# Designing a minibinder for a fungal VOC domain protein

The target, a VOC domain-containing protein from Sordariomycetes: MHLVHDQRSVDMLEIPLPRGPVNYPTEKNRSAGKSQRFTKRPAPVHKLGHFGVRTTGFANAHEFYCSRFNFFASDILHDAENIDRTVFYRLNRGEEEVDHHVFFAEGPSYKIHHSSFETHDFDTQVLGHDWLREKGHKNCWGVGRHILGSQIFDYWFDPSGFIFEHYVDGDLLTADEPTHRSQAGPGRIHVWGPEVPSSFLE

The starting binder, 71 residues long: GDEERLRETLAEMVRMARPNQRQIAERTGKLPSPEERAAAFAQRMGLLQHFFREMMGPELFARMQPEIFGQ

Backbone model:
Amino acid sequence: MHLVHDQRSVDMLEIPLPRGPVNYPTEKNRSAGKSQRFTKRPAPVHKLGHFGVRTTGFANAHEFYCSRFNFFASDILHDAENIDRTVFYRLNRGEEEVDHHVFFAEGPSYKIHHSSFETHDFDTQVLGHDWLREKGHKNCWGVGRHILGSQIFDYWFDPSGFIFEHYVDGDLLTADEPTHRSQAGPGRIHVWGPEVPSSFLE
Amino acid sequence: GDEERLRETLAEMVRMARPNQRQIAERTGKLPSPEERAAAFAQRMGLLQHFFREMMGPELFARMQPEIFGQ
């Protein structure tokens, strides 16, 4: 998996990726006779990188980053004892709409949990999922939909055993959005998809 | 102070981004080639540099980059 600075991978920006209209029972958005065709291939990546980090001493880390850098907390998750354990940050870019840039989650050691890449749409992500599986890569967790950011996610192990994520359809925020706080718990990590594996929670 | 704490934290992230044989065996189920490992590592370092630059801005990043990535 070689996504960094490949002139040929950038060529997918020169080949338009279609915005596929969706037919609903009461609203047909594709012309009669126009059949959709799909090709299993690597998911096209839009060069968007997000990082998830495990940290010890969550409260101190959160205070340090939130008070000293251009981060806004979008969401904070607390445990059943009302102790904050996870934060999702975005960069403050004023009125520009942004998705999440970083999350920190309490863990036994300080380490990188995953990197993430925005792909094109639901169909291309699932086709990419099948492509990775057929090439012998090991899925970590996916395909599913996150509750807090709405992303359709798919986590994989790279050749070094680190987790990377493909996602689509995530929520956007501006600097004006206040921090939202909610409880983490069973059934509150994802809307649909497979159960979270232990390898993701470490 | 704050800048020293940040430098130490980010250097730890870089150190923990290095693969090790036990992690590879536990998570991949096969031993990747040296070329695959090198490529994955280079990609991860590039993403870390991008992330750190976004977090701290180009001026602070330029000052800290040699000490954080100089291992």

The target site combines nonpolar strand residues (F51, V53, I112, F117, F162), a helix bearing F64 and R68, and a turn running from D158 to G161. The binder meets it mainly with two helices. All structures and binding outcomes here come from modeling, not experiment.

## 1. Positions 27 and 32

What follows from R to T at position 27 and P to Y at position 32? Binder R27 lies against target F157 and G161, hydrogen-bonding to the G161 backbone, while binder P32 touches target P159.

Result: The swaps are predicted to destabilize the complex, and no reliable pose emerges. Threonine may be too short to replace arginine's bond, though losing the rigid loop proline could also matter.

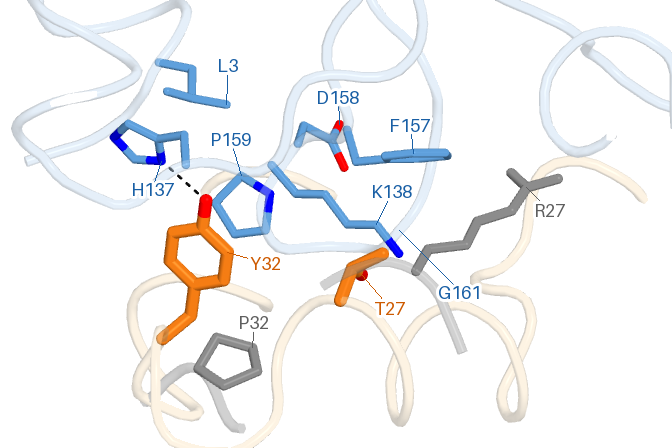
R to T at position 27 and P to Y at position 32 near target F157, P159 and G161, with old side chains gray, new ones orange and target residues blue. Each close-up shows one of several predicted models, with close polar atoms joined by dashes; the text goes by what most predictions agree on, which may be fewer bonds.

## 2. Positions 36 and 44

How does the binder take E to A at position 36 and R to H at position 44? Its E36 touches target P159, and its R44 forms a salt bridge with target D158 and rests on F162.

Result: This variant is far more likely to bind, by the model, and becomes the running best. A36 has no lasting contact, while H44 hydrogen-bonds to target D158 and still meets F162. The pose shifts, taking binder R5 from target F64 to S67 and R68. The compact histidine may allow better seating, but neither swap is tested alone.

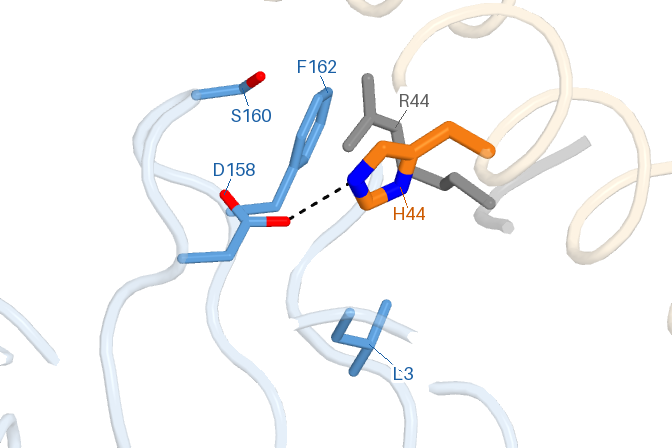
R to H at position 44, beside target D158, S160 and F162.

## 3. Positions 12 and 47

What about E to D at position 12 and L to N at position 47? Binder E12 touches target F64 and Y110, hydrogen-bonding to the latter. Binder L47 sits against target L48 and F117.

Result: The model predicts strong destabilization. The binder docks differently, with D12 at target F51 and N47 at P159. Aspartate keeps the charge but may lack the reach, and polar asparagine probably suits the greasy patch poorly.

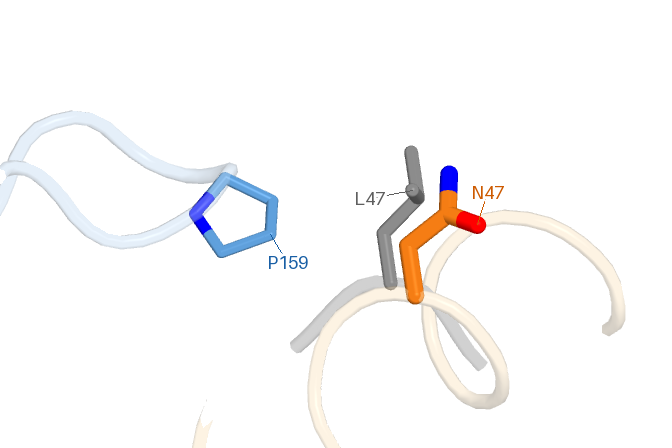
L to N at position 47 near target P159, with the models superimposed.

## 4. Positions 5 and 47

Do R to A at position 5 and L to F at position 47 matter? Binder R5 hydrogen-bonds with target S67 and R68, close to R68's like charge. Binder L47 contacts target L48 and F117.

Result: Predicted stability is about the same, so the running best stays. A5 only grazes target R68, and F47 remains against F117. Losing arginine's contacts may be offset by relieving repulsion, and phenylalanine keeps position 47 nonpolar.

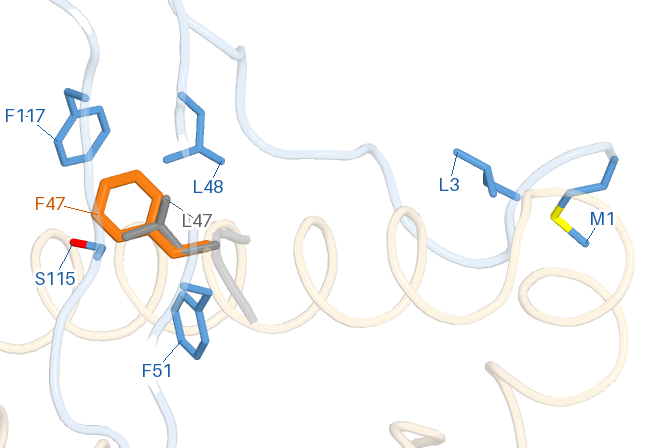
L to F at position 47, near target L48, F51 and F117.

## 5. Positions 27 and 40

What happens with R to I at position 27 and A to L at position 40? Binder R27 now lies along target S160 and F162, near the positive K111, and bonds to the G161 backbone. Binder A40 just brushes target S160.

Result: By the model, binding is much less likely, and the binder cannot be placed with confidence. Isoleucine's side chain cannot donate a hydrogen bond, and leucine may crowd the turn.

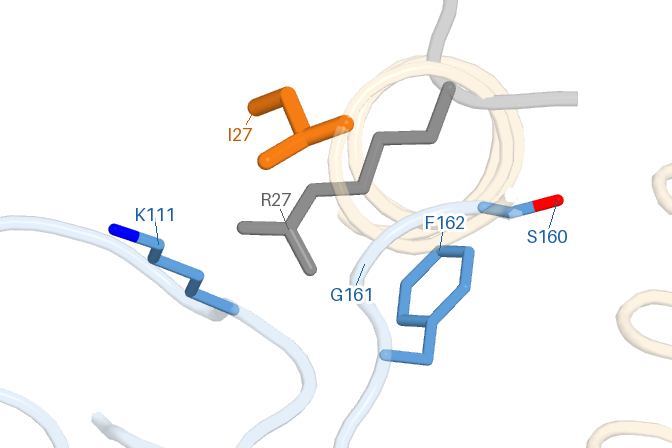
R to I at position 27, overlaid on the earlier pose beside target K111, S160, G161 and F162.

## 6. Positions 12 and 47

How does E to A at position 12 fare alongside L to F at position 47? Binder E12 contacts target F64 and bonds to Y110, while binder L47 meets target L48 and F117.

Result: The pair is predicted to destabilize the complex greatly. In a shifted pose, A12 and F47 only skim target I112 and H46, respectively. Since F47 is tolerated in variant 4, losing E12 is the likelier cause.

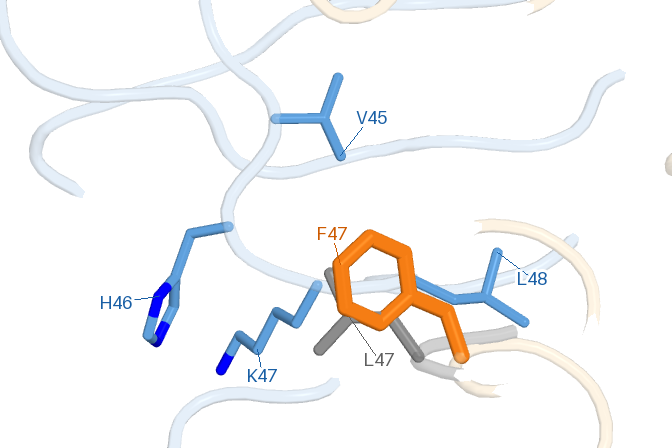
L to F at position 47 near target H46 and L48, with the models superimposed.

## 7. Positions 23 and 31

What comes of Q to T at position 23 and L to E at position 31? Binder Q23 hydrogen-bonds to the backbone of target I112 and touches F162. Binder L31 rests on target P159.

Result: The model rates this variant far less likely to bind. Neither new residue keeps a steady contact, and the pose slides. Threonine probably cannot reach the backbone, and charged glutamate is a poor partner for a proline ring.

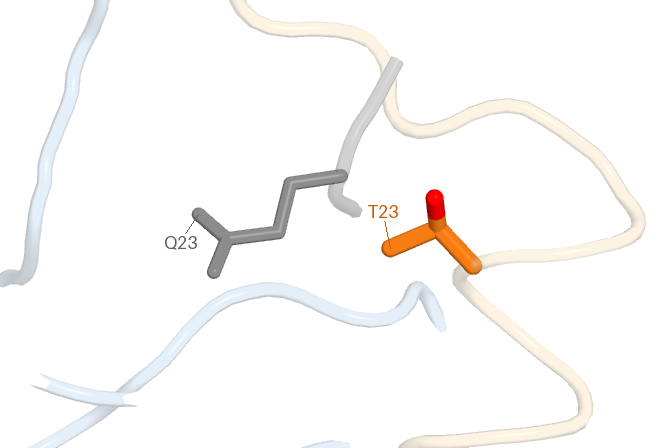
Q to T at position 23, with the models superimposed and no target residue near enough to draw.

## 8. Positions 12 and 27

What if two charges reverse, through E to R at position 12 and R to E at position 27? Binder E12 bonds to target Y110, and binder R27 to the backbone of target G161, near K111.

Result: A large loss of stability is predicted, with no dependable pose. Glutamate might seem a good neighbor for target K111, but it cannot donate a bond to a backbone carbonyl. The swap at position 12 may contribute too.

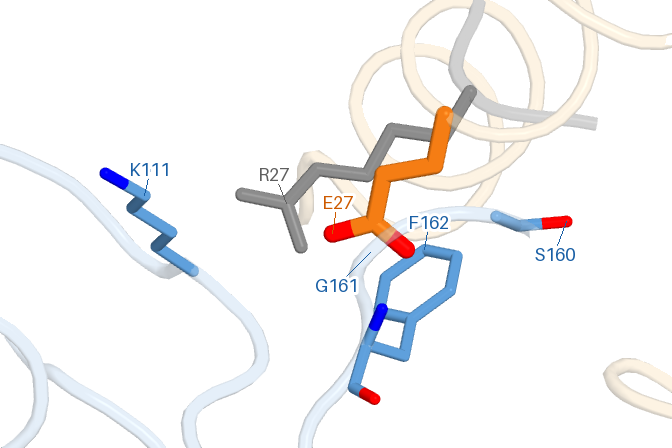
R to E at position 27, overlaid on the earlier pose beside target K111, G161 and F162.

## 9. Positions 5 and 43

What is the effect of R to G at position 5 and Q to Y at position 43? Binder R5 engages target S67 and R68. Binder Q43 touches target H2 and L3, bonding to the H2 backbone.

Result: Binding is about as likely as before, by the model, and the swaps are not kept. G5 hardly meets target R68, and Y43 lightly brushes V4, Q7 and F117. Both original side chains appear dispensable.

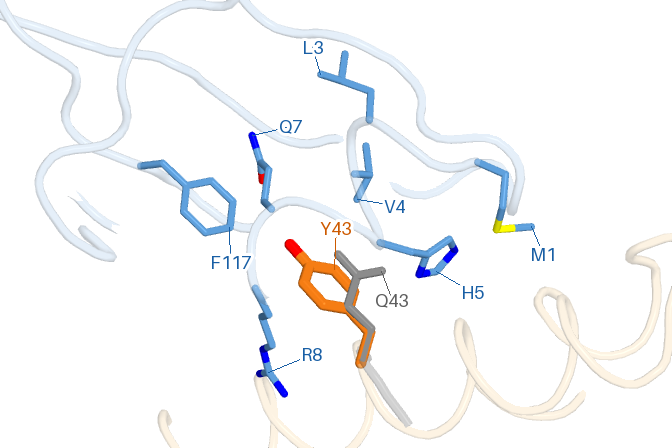
Q to Y at position 43, near target L3, V4, Q7 and F117.

## 10. Positions 15 and 23

Where do R to N at position 15 and Q to M at position 23 lead? Binder R15 leans on target Y110, while binder Q23 touches target F162 and bonds to the I112 backbone.

Result: These swaps are predicted to destabilize the complex severely. The binder takes another pose, with N15 lacking a steady partner and M23 against target S160 and F162. Methionine offers length without glutamine's amide, so the missing bond may matter, as in variant 7.

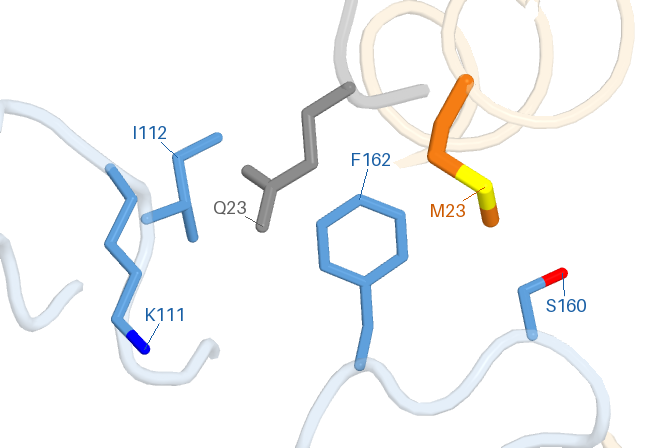
Q to M at position 23, near target I112, S160 and F162.

## 11. Positions 19 and 20

What do P to W at position 19 and N to W at position 20 bring? Binder P19 touches target Y110. Binder N20 meets target K111 and I112, bonding to the I112 backbone.

Result: The variant is much less likely to bind, by the model. The binder relocates, with W19 around target H137 and P159 and W20 around P42, L132 and H166. The large rings find contacts there but probably do not fit the original site.

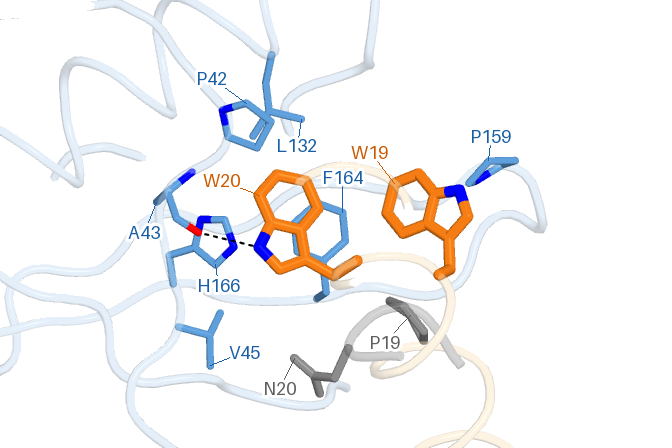
P to W at position 19 and N to W at position 20 near target P42, P159 and F164, with the models superimposed.

## 12. Positions 20 and 41

How about N to M at position 20 and F to R at position 41? Binder N20 touches target K111 and bonds to the I112 backbone, whereas binder F41 has no regular target partner.

Result: The swaps are predicted to stabilize the complex, giving a new running best. M20 reaches target V53 and Y110 as well as K111 and I112, while R41 stays uninvolved. Flexible nonpolar packing plausibly outweighs the lost hydrogen bond, though an indirect effect of R41 cannot be excluded.

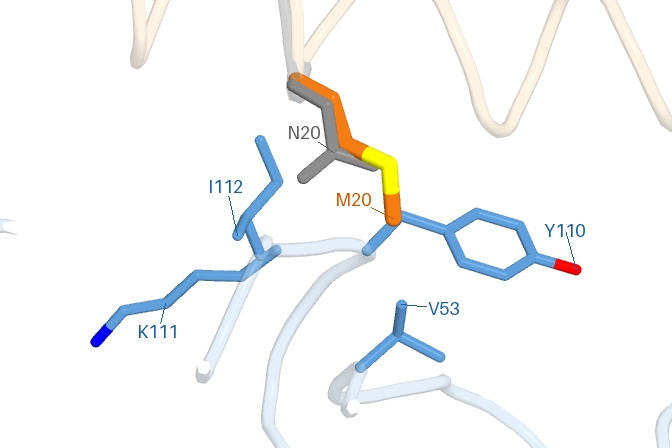
N to M at position 20, among target V53, Y110, K111 and I112.

## 13. Positions 12 and 27

What results from E to R at position 12 with R to L at position 27? Binder E12 still bonds to target Y110, and binder R27 to the target G161 backbone.

Result: Modeled stability falls steeply. In a different pose, R12 bonds to target N60 and touches F64, while L27 meets F164. As with earlier swaps here, losing the original hydrogen bonds may unseat the first helix.

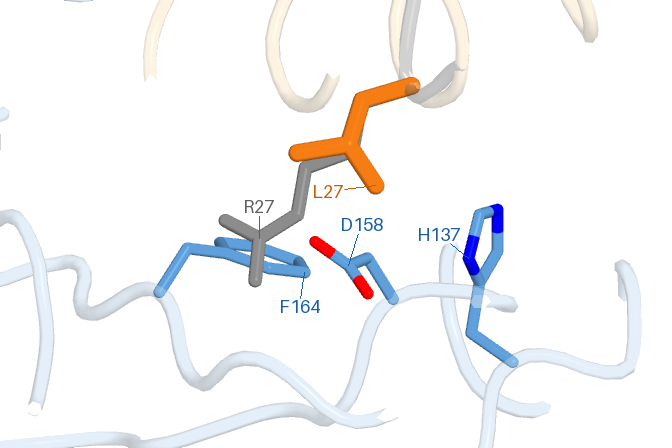
R to L at position 27 near target H137, D158 and F164, with the models superimposed.

## 14. Positions 19 and 44

How do P to W at position 19 and H to M at position 44 play out? Binder P19 rests on target Y110. Binder H44 bonds to target D158 and touches F162.

Result: Binding becomes far less likely, by the model. The pose changes, with M44 at target V45 and W19 finding the same partners as in variant 11. That repeat suggests tryptophan redirects the binder, although methionine also forfeits the D158 bond.

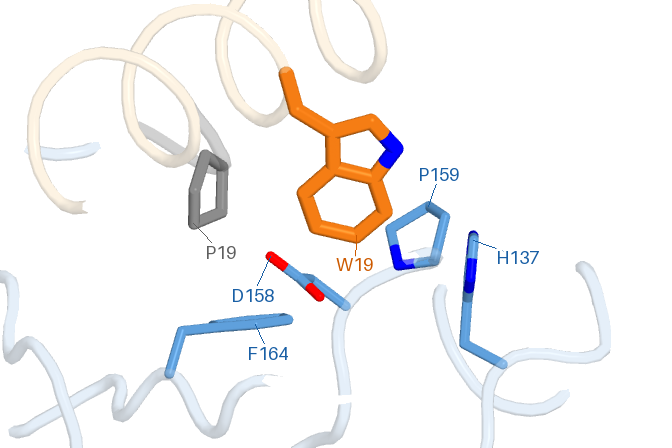
P to W at position 19 near target H137, D158, P159 and F164, with the models superimposed.

## 15. Positions 51 and 54

What changes with F to V at position 51 and E to V at position 54? Binder F51 covers target F51, V53 and V102, and binder E54 forms a salt bridge with target R93.

Result: The swaps are predicted to leave stability roughly unchanged and are not carried forward. V51 retains only target F51, and V54 grazes L91 and H101. Binder L47 now reaches target F51 and binder M55 moves to V102, which may compensate.

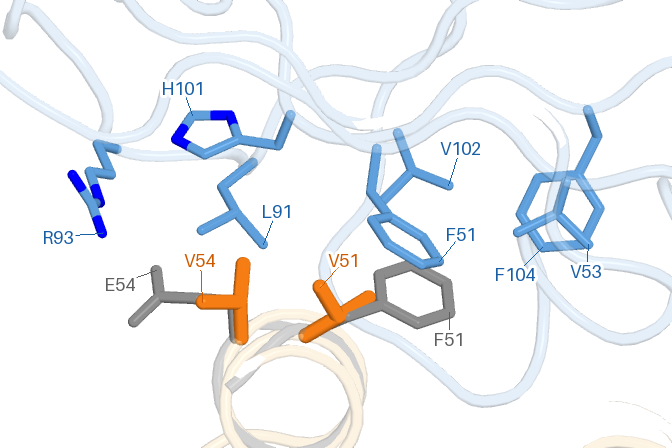
F to V at position 51 and E to V at position 54, near target F51, R93 and V102.

## What this target wants

The best design overall is variant 12, with A36, H44, M20 and R41, and it is far more likely to bind than the start, by the model: GDEERLRETLAEMVRMARPMQRQIAERTGKLPSPEARAAARAQHMGLLQHFFREMMGPELFARMQPEIFGQ

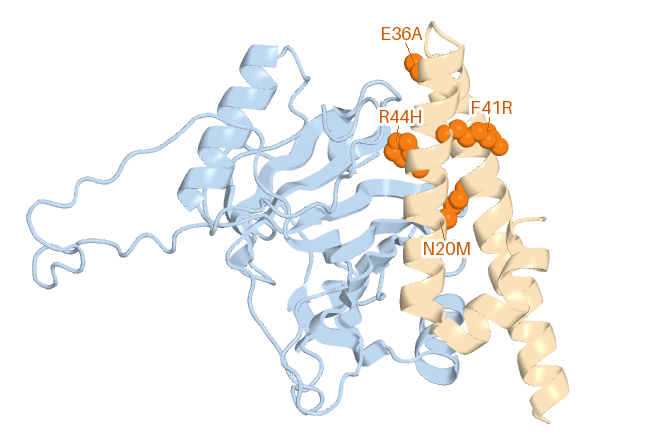
The final complex, with the target pale blue, the binder pale orange and side chains that differ from the start as orange spheres.

The predictions favor long polar side chains on the first helix: binder E12 bonding to target Y110, Q23 to the I112 backbone and R27 to the G161 backbone. They also favor a flexible nonpolar residue at position 20 against target V53 and I112, and histidine at position 44 facing target D158. Because swaps come in pairs, these assignments are inferences.

On the second helix, nonpolar residues at binder positions 47, 48, 51 and 55 cover the target's hydrophobic surface, with some freedom of size at 47 and 51. Positions 5, 43 and 54 appear forgiving. The predictions argue against shortening or changing the polar ends of residues 12, 23 and 27, putting asparagine at 47, or crowding positions 19 and 20 with tryptophan.